# A nanobody against a bacterial ribosomal-protein-alanine N-acetyltransferase

Target, a bacterial ribosomal-protein-alanine N-acetyltransferase or a domain of it: MGYKLDKDEIKNGYTTEAVKRGIDIIFNDFKLHRIEANIMPKNKPSLKVVEKLGFYNEGIAYKYLKINGKWEDHIHMVLLNDKV

Starting nanobody: QVQLQESGGGLVQAGGSLRLSCAASGRISSSYLMGWFRKAPGKEREFVAAILWAVGLTYYADSVKGRFAFSRDNAKNTVYLQMNSLKPEDTAVYYCVAVDVLRGRDVDNNDDYYWGQGTQVTVSS

Structure prediction before any mutation:
């Protein structure tokens, strides 16, 4: 159960910047060479953001996570860190 | 300022499950990246999982994909890590971490990141 505030906070122009900075932290502070974001197909806003940031689709992870009692498919989006 | 309190660790048989909790004091906004790291003896601190609140994206280390799942309860300002199909190699101290991604840049800089004190998870074979 989420708050209405989560959707209000996402609607502003800061969403792409927050995702980009999160990627920077994962690559540079967490020292990962590869990020795999698993996004439900219905989450079109998140798919658009990661596509703009250079993630590519590597396939579908069927029944990947149980969410609200139901196993949900996820699109396996990948970004590689070539600078490490 | 945010303070983090972990709980839910313990001893469990291989194949079993545990749920870790991380309660935050203070407000967690959508620009926060929250996550879990673990430290086993003789190993470097290892990323486990993270969630970026702004878009609900979750990230998992390869070693835990399909077995661990994030969830949150905004009313209680708490994130959870459900750990299933546990293996002896999951044995570690698990730390909750929070960072405002629009400000923080260095995981080793205590001023940029908020860390819990850790909770021990032990998986026996």
């Amino acid at each position: 159960m989420g708050y209405k505030l989560d959707k209000d906070e996402i609607k502003n122009g800061y969403t792409t910047e927050a995702v980009k900075r999160g990627i920077d932290i994962i690559f540079n502070d967490f020292k990962l060479h590869r990020i795999e974001a698993n996004i439900m197909p219905k989450n079109k806003p998140s798919l658009k953001v990661v596509e703009k940031l250079g993630f590519y689709n590597e396939g579908i992870a069927y029944k990947y996570l149980k969410i609200n009692g139901k196993w949900e498919d996820h699109i396996h989006m990948v970004l590689l860190n070539d600078k490490v | 300022q945010v303070q983090l309190q972990e709980s839910g660790g313990g001893l469990v048989q291989a194949g079993g499950s545990l749920r870790l909790s991380c309660a935050a004091s203070g407000r967690i906004s959508s620009s926060y990246l929250m996550g879990w790291f673990r430290k086993a003896p003789g190993k470097e601190r290892e990323f486990v999982a993270a969630i970026l609140w702004a878009v609900g994206l979750t990230y998992y280390a390869d070693s835990v994909k399909g077995r661990f799942a994030f969830s949150r309860d905004n009313a209680k300002n708490t994130v959870y890590l459900q750990m299933n199909s546990l293996k002896p190699e999951d044995t570690a101290v698990y730390y909750c971490v929070a960072v405002d991604v629009l400000r923080g840049r260095d995981v080793d800089n205590n001023d940029d990141y908020y860390w819990g004190q850790g909770t021990q998870v032990t998986v026996s074979s």

The site takes in a helical stretch of the target from Tyr14 to Phe30, a loop at Leu32 and His33, a strand from Arg34 to Ala37, and helical Val50. It mixes hydrophobic and charged side chains.

All structures and outcomes here are computed predictions, and none comes from an assay. Residues are numbered sequentially along each chain, without an antibody numbering scheme. Each step makes substitutions in the baseline, the best nanobody so far. The first baseline is the starting sequence, which has no reliably predicted pose.

Step 1. Changing Ser29 to Asp in CDR1 and Val55 to Ile in CDR2 leaves the score about level, so the baseline stays. Ile55 rests against target Val19 and Ser46, while the new aspartate finds no lasting partner.

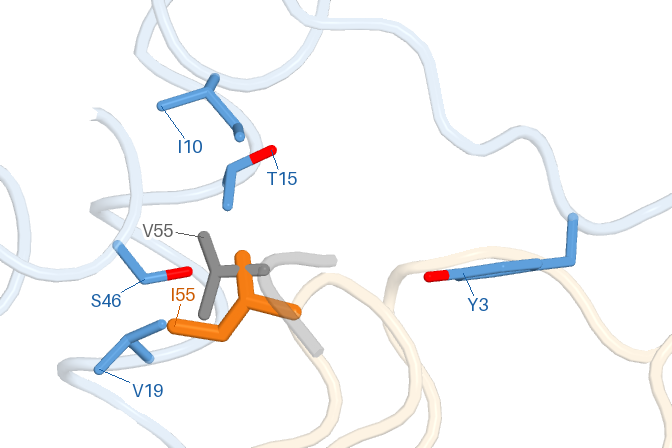
Val55 to Ile is shown with target Thr15, Val19 and Ser46, the old side chain in gray, the new in orange and the target in blue. In every panel, a dashed line is a polar contact in that particular model; the description keeps to bonds found in a majority of the models.

Step 2. Three CDR2 substitutions, Leu52 to Tyr, Leu57 to Tyr and Thr58 to Ile, give a design inferior by the score. All add bulk, but the pose remains uncertain, so contacts cannot explain the loss.

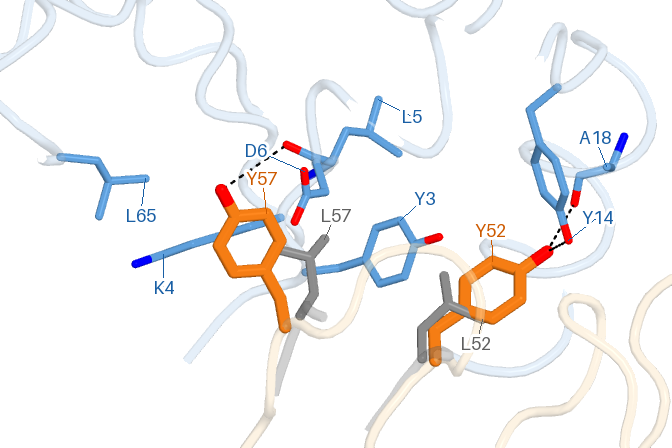
Leu52 to Tyr and Leu57 to Tyr appear with target Tyr3, Tyr14 and Ala18, the baseline overlaid on the variant's pose.

Step 3. Leu33 to Phe in CDR1, with Val99 to Thr and Leu102 to Phe in CDR3, makes no real difference and is not kept. The two added rings come with no dependable placement on the target.

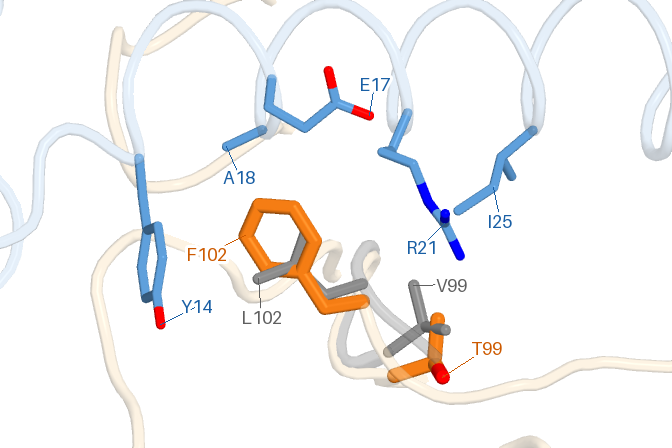
Leu102 to Phe and Val99 to Thr are drawn with target Tyr14, Arg21 and Ile25.

Step 4. With Ser30 to Asp in CDR1, and Leu102 to Phe and Asp106 to Arg in CDR3, the score is essentially unchanged. Contacts do emerge: Phe102 lies on target Glu17, Ala18 and Arg21, Asp30 meets target Tyr3, and Arg106 grazes target Asp29. They bring no clear gain, and the baseline stands.

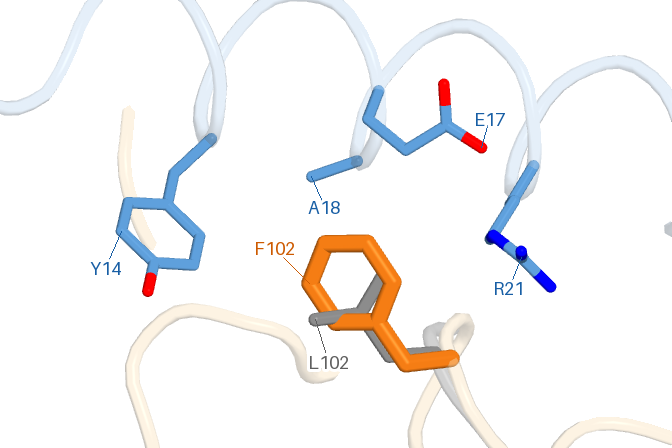
Leu102 to Phe is shown beside target Tyr14, Glu17, Ala18 and Arg21.

Step 5. Arg27 to Trp in CDR1, together with Val101 to Glu and Asp106 to Ser in CDR3, is inferior by the score. Putting a charge in place of the small hydrophobic Val101 may be costly, but there is no trustworthy pose to confirm it.

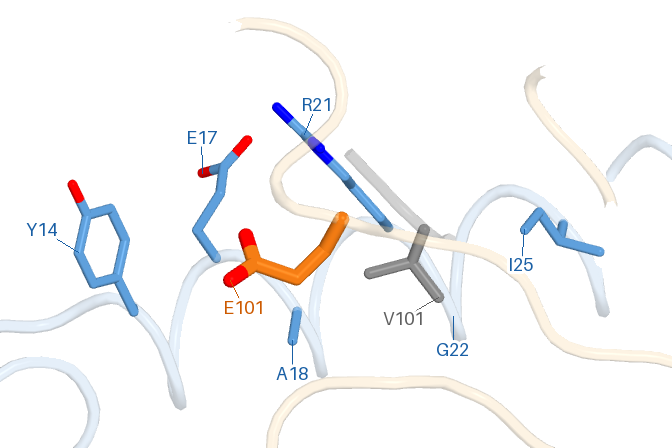
Val101 to Glu is drawn with target Ala18, Arg21, Gly22 and Ile25.

Step 6. Leu33 to Glu, Ala54 to Leu and Tyr113 to Phe, one in each CDR, also yield an inferior design. A hydrophobic side chain becomes an acid and Tyr113 loses its hydroxyl. With the complex still ill defined, the cause is unknown.

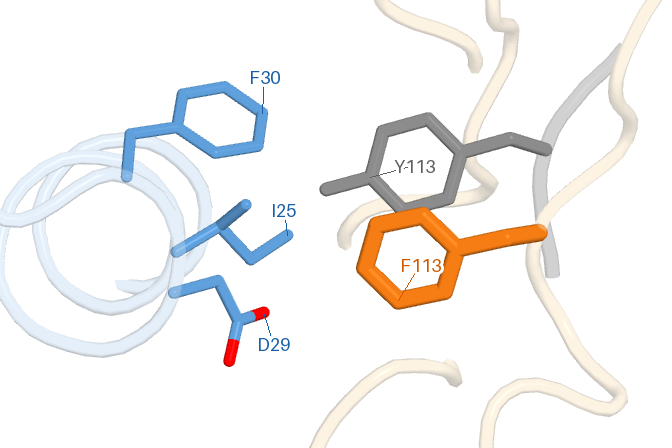
Tyr113 to Phe appears with target Ile25, Asp29 and Phe30.

Step 7. The CDR3 substitutions Val101 to His, Leu102 to Glu and Asp106 to Phe are inferior by the score, and no pose settles. As in step 5, a polar residue at 101 accompanies a loss, a tentative sign that this part of the loop should stay hydrophobic.

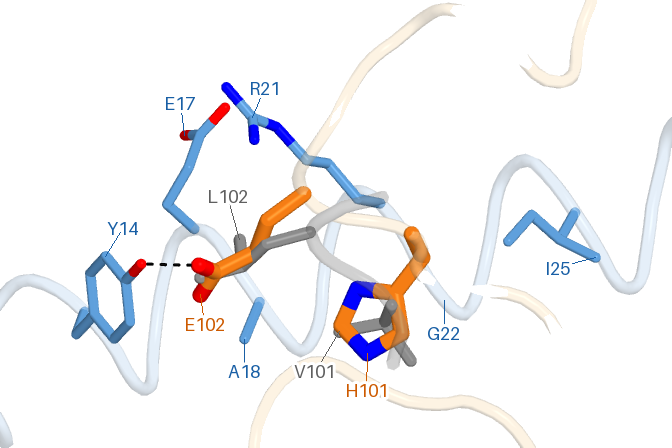
Val101 to His and Leu102 to Glu are shown with target Glu17, Ala18, Arg21 and Ile25.

Step 8. Ser30 to Asp, Ala50 to Tyr in CDR2 and Leu102 to Phe produce a design superior by the score, which becomes the baseline. Phe102 covers target Tyr14, Glu17, Ala18 and Arg21. A ring suits this surface, where a small alanine leaves room among the nonpolar stems of charged side chains. Asp30 only brushes target Lys11 and Ala18. Step 4 shared both substitutions, so the difference lies in adding Tyr50 or retaining Asp106, although Tyr50 has no stable contact here.

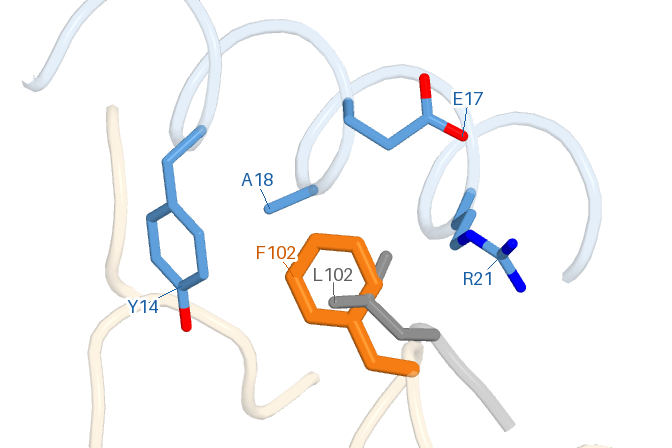
Leu102 to Phe is drawn against target Tyr14, Glu17, Ala18 and Arg21.

Step 9. Tyr50 to Lys, Leu52 to Val and Gly56 to Trp, all in CDR2, prove inferior, and the pose becomes uncertain again. In the baseline, Leu52 leans on target Val19 and Gly56 skims target Glu36, Ala37 and Asn38. Shortening the first or crowding the second could be responsible, as could the new charge at 50.

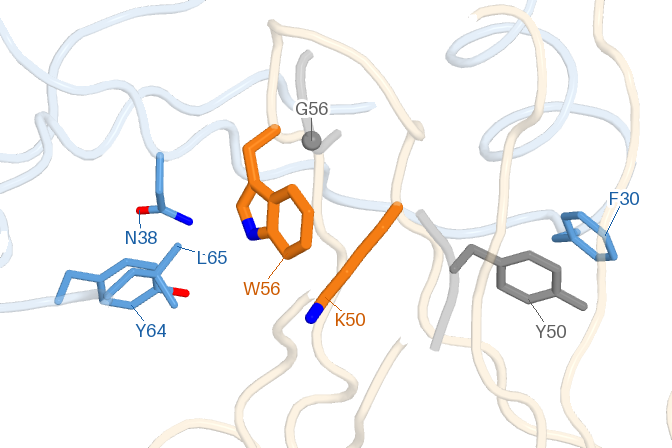
Gly56 to Trp and Tyr50 to Lys appear with target Phe30, Asn38 and Tyr64.

Step 10. Ser29 to Asp and Val55 to Ile, the pair from step 1, are superior by the score on this baseline and are carried forward. Locally little is gained: residue 29 gives up a slight touch on target Tyr14, and residue 55 keeps target Val19 but loses target Ser46.

Elsewhere, Leu52 reaches target Gly22, Val99 meets target Ile25, and Tyr113 hydrogen-bonds to target Asp29. Lys65 no longer sits near the like charge of target Arg34. Leu57 leaves target Phe55, and Thr58 loses a backbone hydrogen bond to target Glu36. The benefit probably comes from this overall reseating, and it depends on the surrounding sequence.

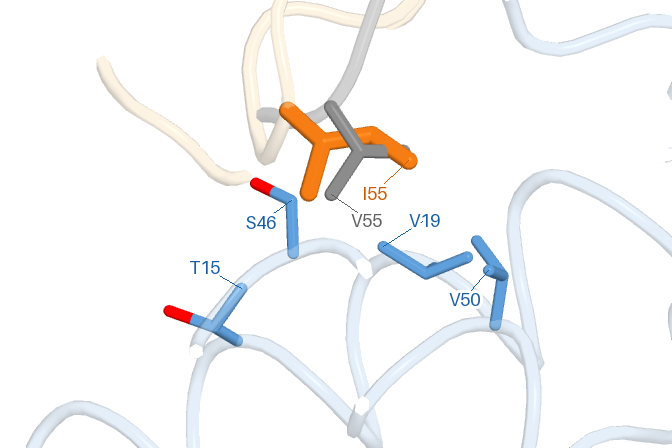
Val55 to Ile is shown with target Thr15, Val19, Ser46 and Val50.

Step 11. Leu33 to Ile, Leu57 to Ser and, in CDR3, Arg105 to Tyr give a superior design and a new baseline. Ile33 retains leucine's contacts with target Ile25, Ile26 and Phe30 and adds target Gly22, where the absence of a side chain allows a close approach. Residue 57 trades packing on target Ile35 and Ala37 for a hydrogen bond to the backbone of target Glu36, a natural role for a small polar residue beside a strand.

Arg105 only grazed target Asp24, Ile25, Asn28 and Asp29, whereas Tyr105 lies against target Arg21. Tyr59 gains target Arg34, while Leu52 loses target Val19 and Gly22. Any of the three substitutions could contribute.

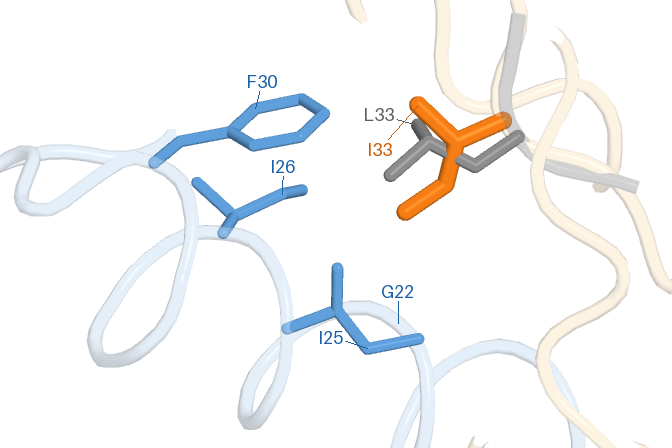
Leu33 to Ile is drawn with target Gly22, Ile25, Ile26 and Phe30.

Step 12. Asp30 to Ala, Tyr50 to Ile and Tyr59 to Trp in CDR2 are far inferior by the score. Alanine cannot make the hydrogen bond that Asp30 now forms with target Thr15. Tyr50 has come to span target Ile26, Phe30 and Leu32, and isoleucine reaches only the first two.

Trp59 exchanges tyrosine's packing on target Arg34 and Glu36 for target Ile26, Leu32 and Ile35, plus a hydrogen bond to the target's Arg34 backbone. Ser31 also bonds to target Tyr14. However, Ile33 and Tyr113 both lose target Phe30, and Tyr113 stops packing on target Asp29. The new contacts apparently fail to offset these losses.

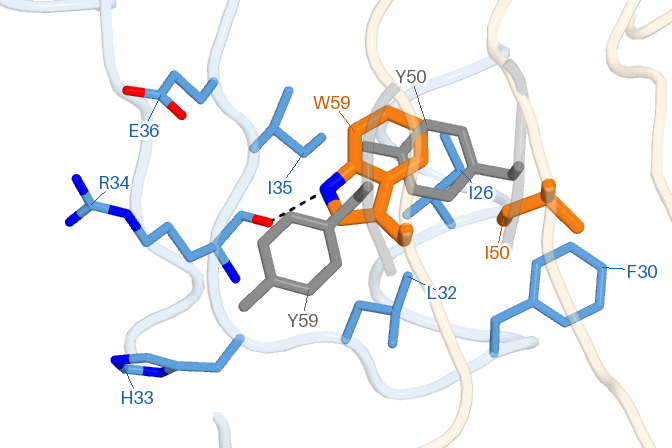
Tyr59 to Trp and Tyr50 to Ile appear with target Ile26, Phe30, Leu32 and Arg34.

Step 13. The combination of Ser31 to Gly in CDR1, Trp53 to Tyr in CDR2 and Asp111 to Glu in CDR3 is superior by the score and becomes the baseline. Residue 31 lightly touches target Tyr14 and Ala18 both before and after, and the other two never engage the target consistently. The contacts do not explain the gain, which may reflect loop shape.

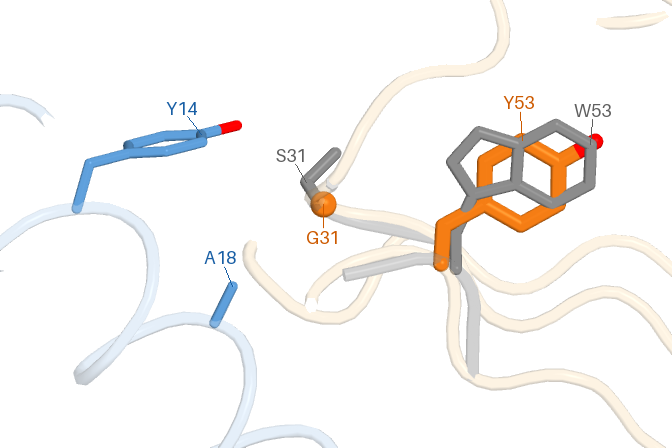
Ser31 to Gly and Trp53 to Tyr are shown with target Tyr14 and Ala18.

Step 14. With Ile33 to Trp, Tyr50 to Pro and Asn110 to Tyr in CDR3, the design is far inferior and has no reliable pose. Asn110 had no regular partner, but Ile33 and Tyr50 both covered target Ile26 and Phe30. Tryptophan may be too large for that space, while proline removes the aromatic ring and may distort the nanobody's backbone.

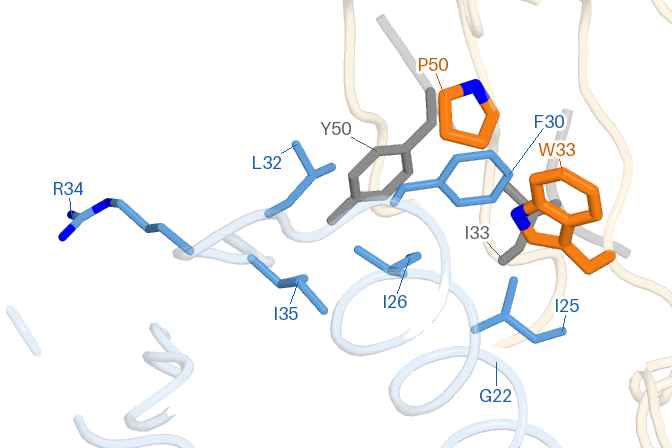
Ile33 to Trp and Tyr50 to Pro are drawn with target Ile25, Ile26, Phe30 and Leu32.

Step 15. Asp100 to Asn and Asp108 to Gly in CDR3 leave the score much as it was and are not adopted. Neither position holds a persistent target contact before or after, which is consistent with these two charges mattering little.

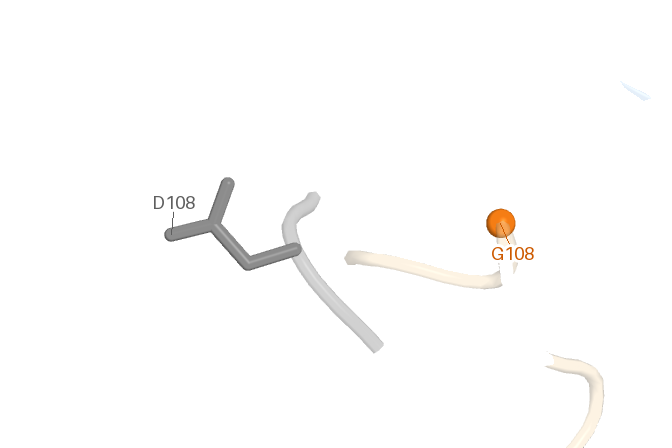
Asp108 to Gly is shown with the baseline overlaid on the variant's pose and no target residue close enough to draw.

Step 16. Ile33 to Leu, Tyr50 to Ile and Phe102 to Arg are far inferior by the score, and a dependable pose is lost. Phe102 had covered target Tyr14, Glu17, Ala18 and Arg21, with its backbone hydrogen-bonded to the last. An arginine here loses the ring and could repel target Arg21. Leu33 was tolerated in earlier baselines, so the other two are likelier causes. Every replacement of Tyr50 has accompanied a loss, though none was made alone.

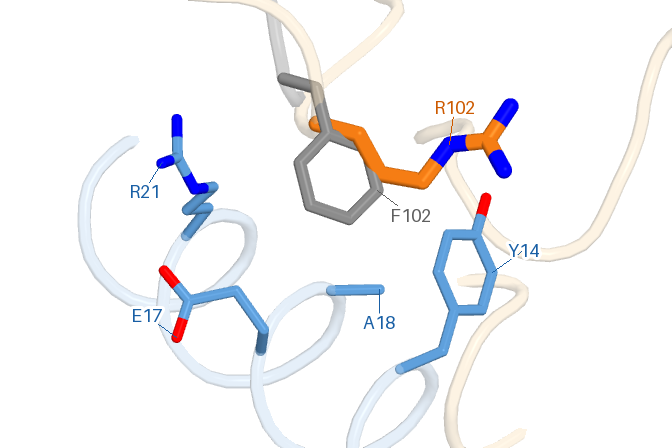
Phe102 to Arg appears with target Tyr14, Glu17, Ala18 and Arg21, the variant overlaid on the baseline's pose.

Step 17. Leu52 to Ile, Ala54 to Arg and Tyr105 to Pro give a far inferior design, which adopts a different pose. Residue 52 moves from target Val19 and Ile26 to target Tyr3 and Leu32, and residue 105 from target Arg21 to target Tyr14. Ala54 only skimmed target Thr15, Ala18 and Val19. Arg54 instead forms a salt bridge with target Glu9, packs on target Asp6 and hydrogen-bonds to the backbone of target Lys4. These polar contacts seem a poor exchange for the earlier fit.

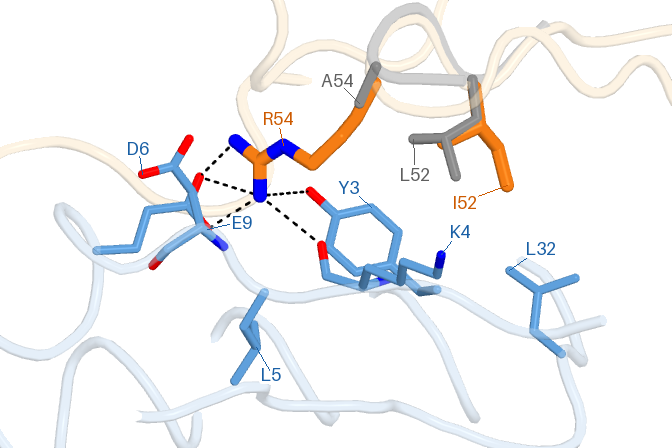
Ala54 to Arg and Leu52 to Ile are drawn with target Tyr3, Lys4, Glu9 and Leu32, the baseline overlaid on the variant's pose.

The best design is that of step 13, which accumulates the substitutions of steps 8, 10, 11 and 13. By the score it is far superior to the start, although its predicted interface carries only moderate confidence.

Final nanobody: QVQLQESGGGLVQAGGSLRLSCAASGRIDDGYIMGWFRKAPGKEREFVAYILYAIGSTYYADSVKGRFAFSRDNAKNTVYLQMNSLKPEDTAVYYCVAVDVFRGYDVDNNEDYYWGQGTQVTVSS

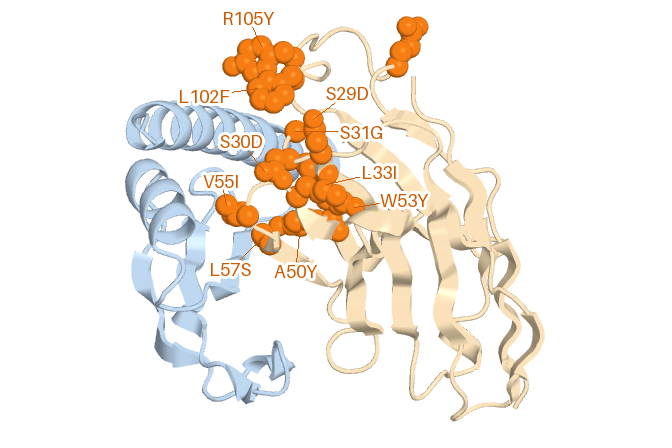
The whole final complex is shown with the target in pale blue, the nanobody in pale orange and side chains that differ from the start as orange spheres.

The predictions favor a binder that covers the target's hydrophobic patch of Ile25, Ile26, Phe30 and Leu32. The nanobody does this with aliphatic Ile33 and Val99, aromatic Tyr50, and the framework rings of Phe37 and Phe47. Along the helix, medium-sized hydrophobic side chains suit the surface: Leu52 and Ile55 share target Val19, and Val101 sits over target Ala18, Arg21, Gly22 and Ile25.

At the charged margins, the predictions favor aromatic rings: Phe102 and Tyr105 against target Arg21, Tyr59 against target Arg34 and Glu36, and Tyr113 packing on and hydrogen-bonding to target Asp29. Small, polar Ser57 bonds to the target's strand backbone.

The changes to avoid, inferred from substitutions made in groups, are replacing Tyr50, putting an acid or tryptophan at 33, and placing polar or charged residues at 101 and 102. New hydrogen bonds and salt bridges appear to be of little predicted value when they come at the expense of the hydrophobic fit.